Researcher: The target is an Smr/MutS family protein from a Candidatus Dojkabacteria bacterium.

Target sequence: MARQLNMQVFDAELDFHEFGIIDHADIEKILFEFIEDSHYYDKKNLLVITGKGNVVRPLVKKLLAQNPLVKKFKQAGYFSGQEGAFEVELY

Starting binder: QEELRRELGLPSAVQVLGVSPLGRAYFKVGGRLLSVRPPPPGASPEAREAFRRRARERYLALAAEIDPALAERVEAQ

Predicted structure:
Amino acid sequence: MARQLNMQVFDAELDFHEFGIIDHADIEKILFEFIEDSHYYDKKNLLVITGKGNVVRPLVKKLLAQNPLVKKFKQAGYFSGQEGAFEVELY
Amino acid sequence: QEELRRELGLPSAVQVLGVSPLGRAYFKVGGRLLSVRPPPPGASPEAREAFRRRARERYLALAAEIDPALAERVEAQ
Repeated sequence: MARQLNMQVFDAELDFHEFGIIDHADIEKILFEFIEDSHYYDKKNLLVITGKGNVVRPLVKKLLAQNPLVKKFKQAGYFSGQEGAFEVELY
Repeated sequence: QEELRRELGLPSAVQVLGVSPLGRAYFKVGGRLLSVRPPPPGASPEAREAFRRRARERYLALAAEIDPALAERVEAQ
């Protein structure tokens, strides 16, 4: 039971590694629109993969904390070895 | 990504940045970010053509803000 891979099924998954070189404003827009689109399509359990760097991850954490559609979020990805993801729940 | 580039006939100066998992496409034109929502896979030919026109208008407008010569190349293909 607890020994399985988390068996988490996310409704949608955003991976910032797929966007090449992006700046602060790009991250804000992509994340904001992902959350709005997710809410519109009733996708409530999201995975946001940021990586472990010092630019994307801290900014995404801040933006998630500020977004009124976000009910809660927590650090995820510790099991995969590709750490630097957030599990996000929307209202 | 490659399907969207082919559909729109994007010049090399317009970078396809990525597609969100919910279908929103992102381009960069001279460092400026543009996002558009392509029609769903079953959309009519008319809806797909309207999307192509709107997307083209938006990236041409952005290219013209940055460099009018870029906009001309994009328009001429």

Modeller: All structures and outcomes here are computational predictions, not assay results.

Researcher: With binder valine 19 to leucine and serine 35 to threonine, is predicted binding more or less avid than at the start?

Modeller: Less avid. Both are strand positions: Val19 grazes target Phe19, and Ser35 hydrogen-bonds to target Glu33. The mutant cannot be placed reliably, so the cause is unclear.

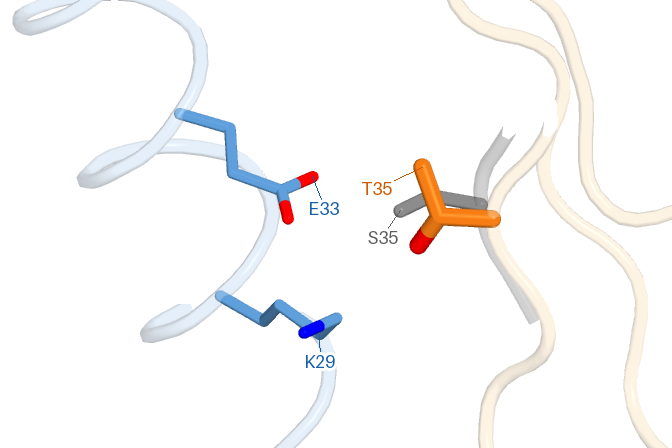
Serine 35 to threonine near target Lys29 and Glu33, with the old side chain gray, the new orange and the target blue. Dashes in these pictures mark polar contacts in a single prediction; the text counts only contacts that most of the models share.

Researcher: Take valine 19 to proline and proline 38 to methionine: does predicted binding drop?

Modeller: No, it climbs, making this the best design so far. Pro19 rests against target Glu18, while loop position 38 has no lasting contact either way. Other contacts shift, and neither replacement can be credited alone.

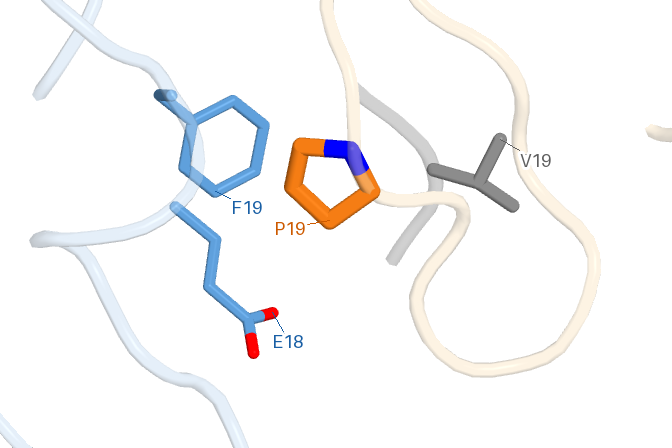
Valine 19 to proline beside target Glu18 and Phe19.

Researcher: Do tyrosine 26 to tryptophan and glycine 31 to phenylalanine compromise modelled binding?

Modeller: Yes, severely, leaving no dependable pose. On the second strand, Tyr26 lies against target Phe19 and Ile30 and hydrogen-bonds to Glu33, a fit tryptophan may not reproduce. Loop Gly31, near target Asp23, may also lack room for a ring.

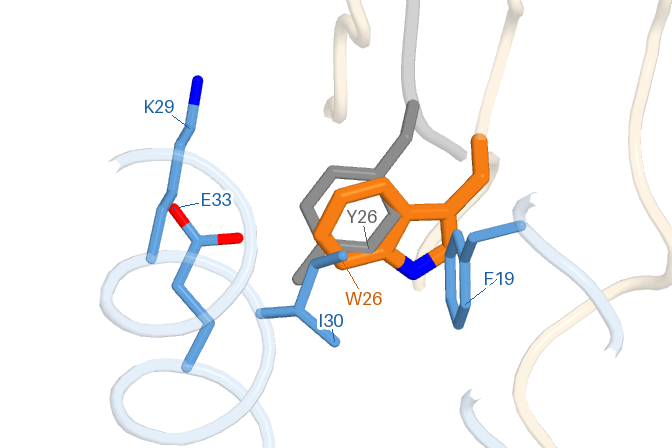
Tyrosine 26 to tryptophan among target Phe19, Ile30 and Glu33.

Researcher: Weaker or stronger in prediction: tyrosine 59 to leucine?

Modeller: Stronger, so it is kept. Neither side chain, on the second helix, holds a target contact. Binder Pro21 regains target Phe34, but any effect seems indirect.

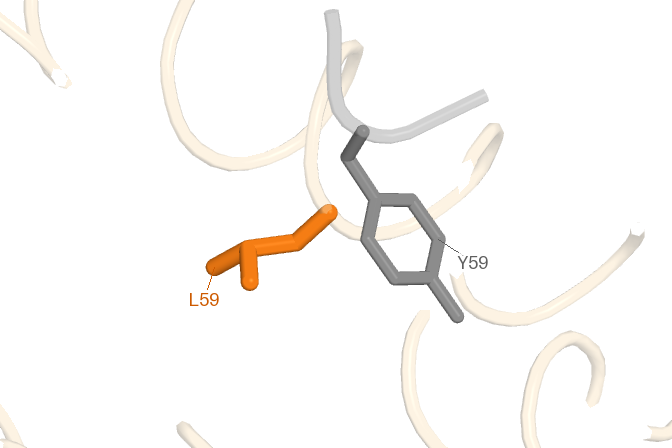
Tyrosine 59 to leucine, with no target residue close enough to draw.

Researcher: Is computed binding enhanced by leucine 17 to asparagine and arginine 37 to phenylalanine?

Modeller: No, greatly diminished. On the first strand, Asn17 still meets target Phe19. On the third, Phe37 only brushes target Asp37 and Tyr41, losing arginine's salt bridge to Asp37, which plausibly contributes.

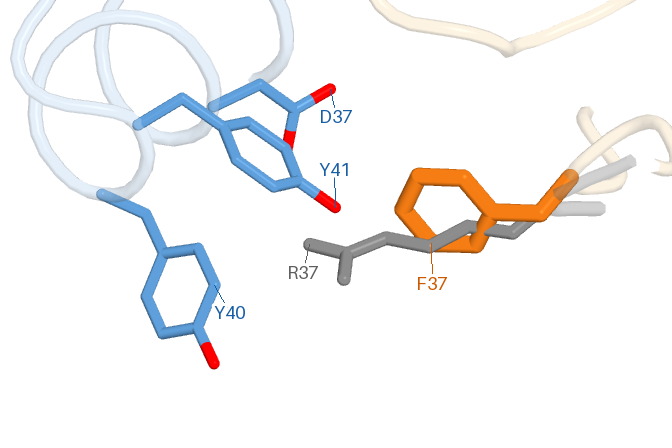
Arginine 37 to phenylalanine near target Asp37 and Tyr41.

Researcher: With leucine 17 to tyrosine and leucine 22 to phenylalanine, is predicted binding tightened or loosened?

Modeller: Much loosened, by the look of it. Tyr17 adds a hydrogen bond to target Phe19's backbone, and loop residue Phe22 extends leucine's reach to target Tyr41 and Lys43. But binder Pro19 and Pro21 lose contacts, perhaps displaced by the larger rings.

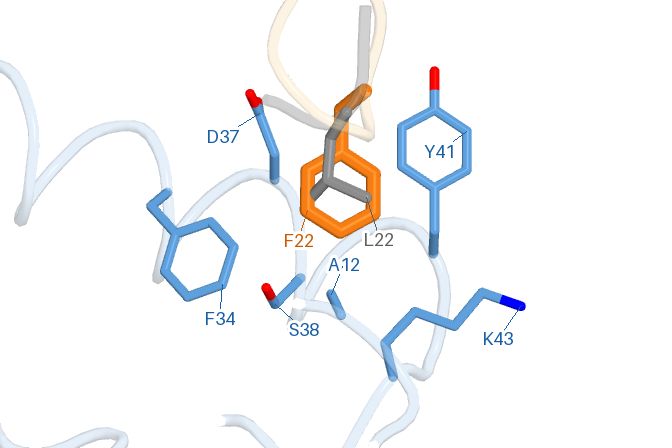
Leucine 22 to phenylalanine among target Phe34, Tyr41 and Lys43.

Researcher: Is binding predicted to be more or less avid with leucine 17 to isoleucine, leucine 22 to glutamine and tyrosine 26 to phenylalanine?

Modeller: Far less avid, with no trustworthy placement. Phe26 lacks the hydroxyl that bonds to target Glu33, a plausible cost, though the replacements cannot be separated.

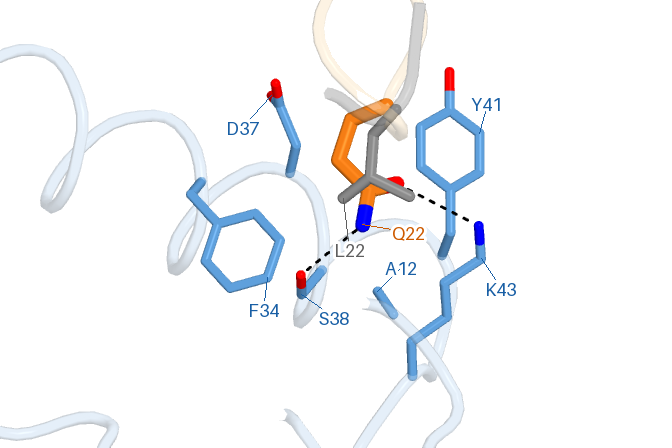
Leucine 22 to glutamine near target Phe34, Asp37 and Ser38.

Researcher: Does modelled binding drop with tyrosine 26 to glutamate and lysine 28 to histidine?

Modeller: Yes, steeply, and the pose is uncertain. Glu26 would put negative charge beside target Glu33, while the largely neutral His28, on the same strand, would probably forfeit lysine's salt bridge to target Asp26.

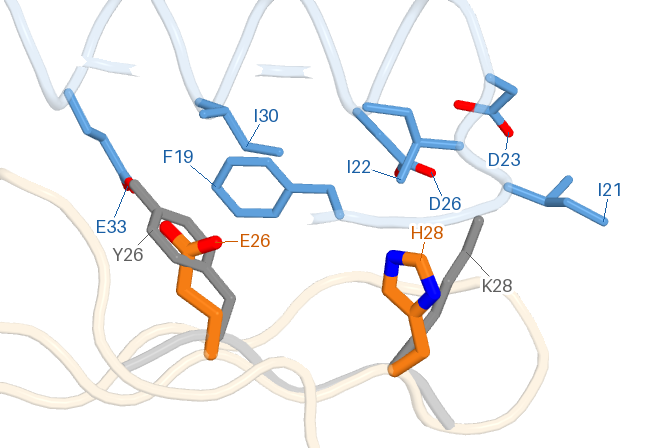
Tyrosine 26 to glutamate and lysine 28 to histidine, overlaid on the earlier pose near target Asp26, Ile30 and Glu33.

Researcher: Tell me if leucine 22 to phenylalanine alone compromises predicted binding.

Modeller: Yes, it does. The ring again reaches target Tyr41 and Lys43, but binder Leu17 and Pro19 lose target Phe19, and binder Pro21 loses target Leu14. In this background, those losses seem to outweigh the gains.

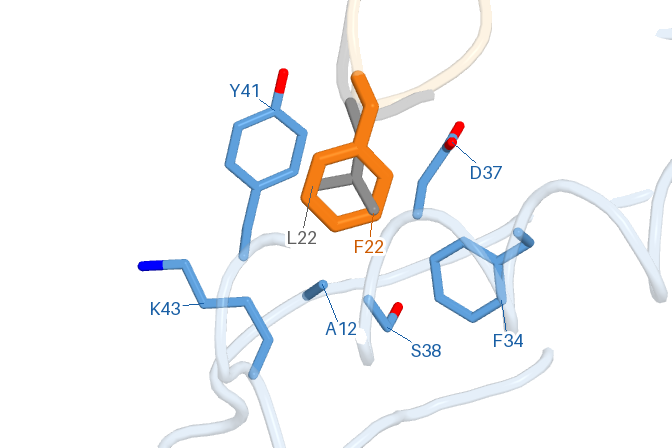
Leucine 22 to phenylalanine near target Ala12, Phe34 and Tyr41.

Researcher: Weaker or stronger, as modelled: proline 21 to leucine with leucine 22 to asparagine?

Modeller: Neither, so they are not kept. Leu21 retains target Phe19 and Phe34 but loses Leu14. Asn22 hydrogen-bonds to target Ser38, Lys43 and the Phe34 backbone, perhaps offsetting the loop's lost nonpolar contact.

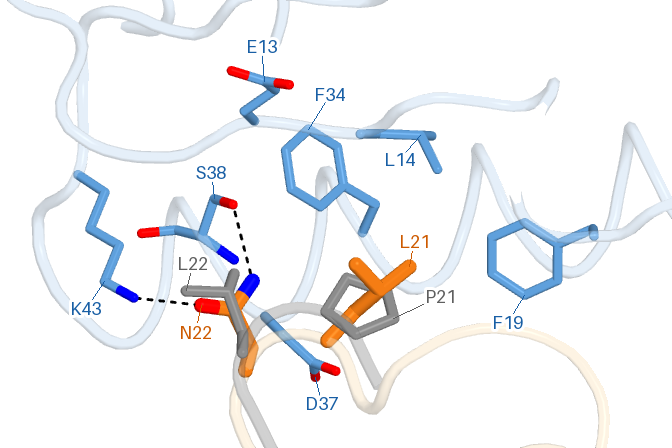
Proline 21 to leucine and leucine 22 to asparagine near target Leu14, Phe34 and Ser38.

Researcher: Is predicted binding enhanced by lysine 28 to tyrosine?

Modeller: No, diminished. Tyr28 touches target Ile22 and hydrogen-bonds to Asp26, but the salt bridge is gone. This acidic patch apparently prefers a positive charge.

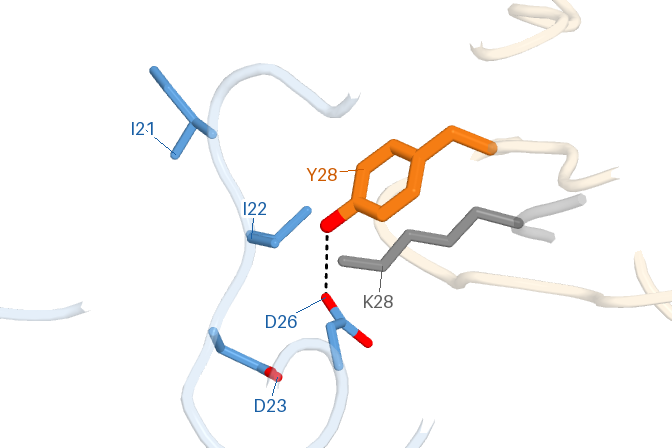
Lysine 28 to tyrosine near target Ile22 and Asp26.

Researcher: Do proline 19 to isoleucine and leucine 33 to arginine tighten or loosen computed binding?

Modeller: They appear to tighten it, and both carry forward. On the third strand, Leu33 lay against target Asp26, Lys29 and Ile30; arginine forms salt bridges with Asp23 and Asp26. Ile19 only skims target Phe19, but binder Gln15 and Leu17 gain hydrogen bonds to the backbone of target Ile21 and Gly20, respectively. Either replacement could be helping.

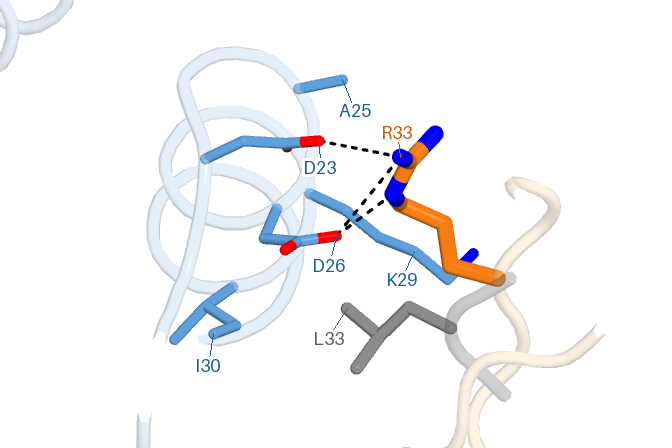
Leucine 33 to arginine near target Asp23, Asp26 and Lys29.

Researcher: More or less avid in prediction: proline 11 to serine, leucine 22 to phenylalanine and alanine 69 to glutamate?

Modeller: Far more avid, giving a new best design so far. Phe22 adds target Ala12 and Tyr41 to leucine's contacts, while loop Ser11 and helical Glu69 make no lasting ones. Phenylalanine alone hurt earlier, so the altered background or these accompanying replacements probably matter.

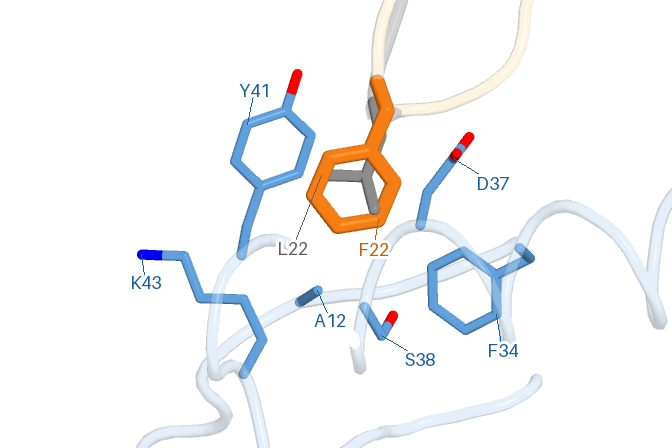
Leucine 22 to phenylalanine among target Ala12, Phe34 and Tyr41.

Researcher: Take arginine 24 to alanine and arginine 33 to alanine: does predicted binding drop?

Modeller: Yes, it drops. The second strand's Arg24 pairs with target Asp37, and Arg33 with target Asp23 and Asp26. Alanines remove these salt bridges, the likely cost.

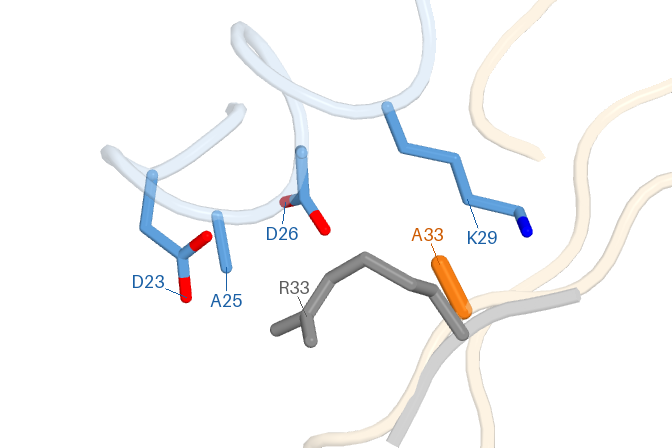
Arginine 33 to alanine near target Asp23 and Asp26.

Researcher: Do glutamine 1 to asparagine and leucine 17 to alanine compromise modelled binding?

Modeller: No, it is about the same, and neither is adopted. The terminal Gln1 hardly engages the target. Ala17 loses contact with target Asp26 but keeps the backbone hydrogen bond to Gly20, suggesting that leucine's bulk is now dispensable.

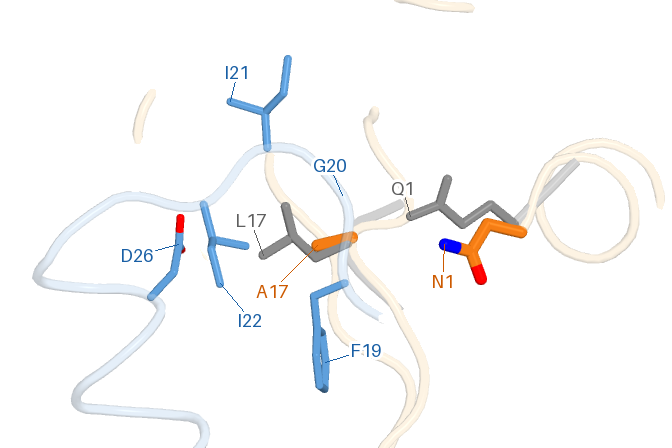
Leucine 17 to alanine and glutamine 1 to asparagine near target Phe19, Gly20 and Asp26.

Researcher: Weaker or stronger in prediction: glutamine 15 to isoleucine with serine 35 to histidine?

Modeller: Weaker. Ile15 cannot make glutamine's hydrogen bond to target Ile21's backbone, and His35 loses serine's to target Glu33. Either loss could explain it.

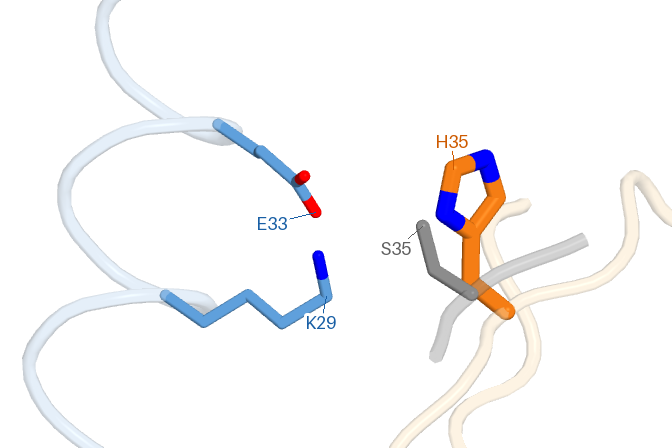
Serine 35 to histidine near target Lys29 and Glu33.

Researcher: Is computed binding enhanced by tyrosine 26 to glycine and leucine 34 to glycine?

Modeller: No, sharply diminished. The binder shifts, with Gly26 now faintly touching target Phe79, and Gly34 target Gln8 and Val9. Tyrosine's grip on target Lys29, Ile30 and Glu33 disappears, and flexible glycines may also destabilize the strands.

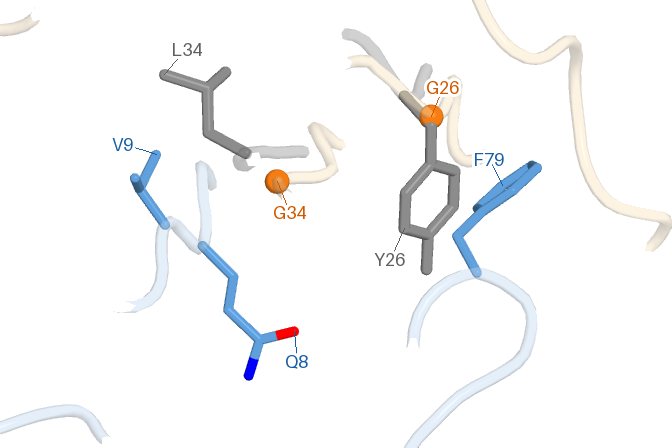
Tyrosine 26 to glycine and leucine 34 to glycine, with the old binder overlaid on the new pose near target Gln8, Val9 and Phe79.

Researcher: With phenylalanine 22 to valine and arginine 33 to leucine, is predicted binding tightened or loosened?

Modeller: Greatly loosened, it seems. The smaller Val22 loses target Ala12, Ser38 and Tyr41, and uncharged Leu33 loses the salt bridges to target Asp23 and Asp26. Both may contribute.

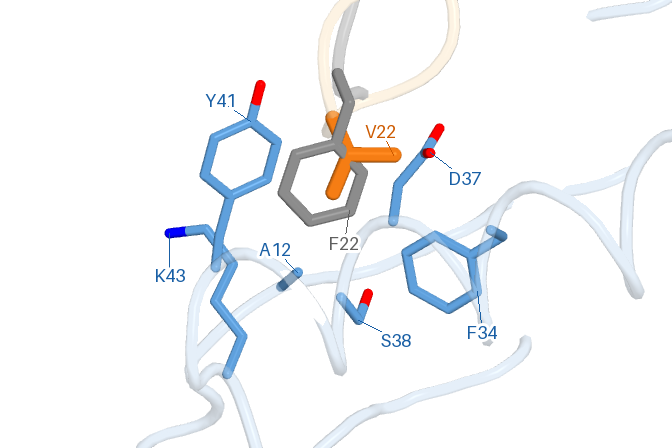
Phenylalanine 22 to valine near target Ala12, Phe34 and Tyr41.

Researcher: Is modelled binding more or less avid with glutamine 15 to methionine, phenylalanine 22 to leucine and lysine 28 to leucine?

Modeller: Far less avid. Met15 loses the hydrogen bond to target Ile21, Leu22 falls short of target Ala12 and Tyr41, and Leu28 gives up target Asp23 and Asp26. The blame cannot be apportioned.

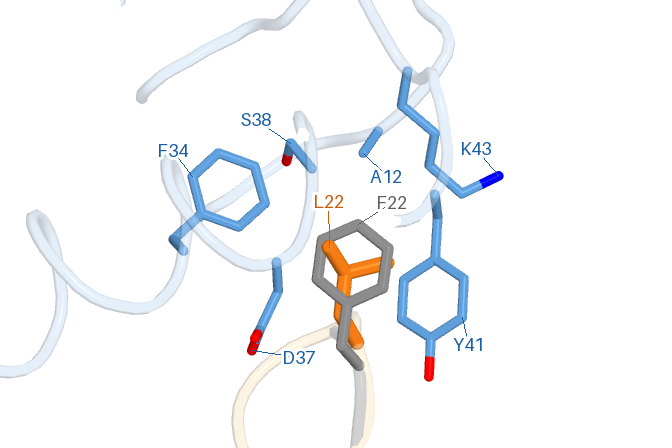
Phenylalanine 22 to leucine near target Ala12, Phe34 and Tyr41.

Researcher: Which design is best overall, and what does this target want?

Modeller: The best carries Ser11, Ile19, Phe22, Arg33, Met38, Leu59 and Glu69. It is predicted to bind far better than the start, with a confidently modelled interface.

Final binder: QEELRRELGLSSAVQVLGISPFGRAYFKVGGRRLSVRMPPPGASPEAREAFRRRARERLLALAAEIDPELAERVEAQ

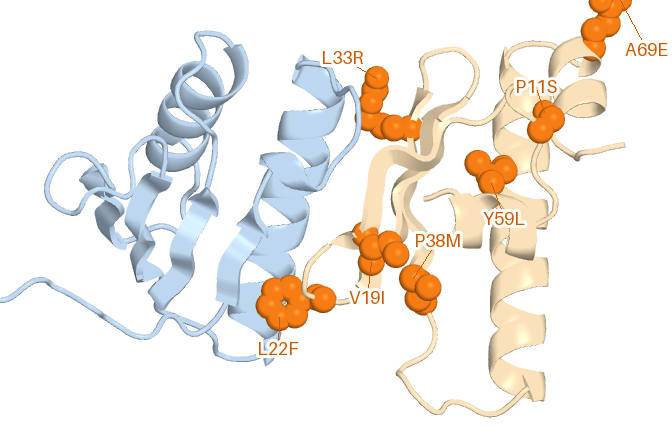
The final complex, with the target pale blue, the binder pale orange and side chains differing from the start as orange spheres.

The predictions favor positive charge facing the target's acidic helix and adjoining loop: binder Lys28 and Arg33 against target Asp23 and Asp26, and binder Arg24 and Arg37 against target Asp37. They favor Tyr26 lying across target Ile30 and, like the small Ser35, hydrogen-bonding to target Glu33. Binder Gln15 and the backbone at position 17 secure the target's loop at Ile21 and Gly20. Binder Pro21 and Phe22 cover target Phe34, though phenylalanine's value depends on the surrounding sequence.

They argue against removing those charges, replacing Tyr26, enlarging Ser35, or adding bulk at the expense of neighbouring contacts, although most of this evidence comes from combined replacements.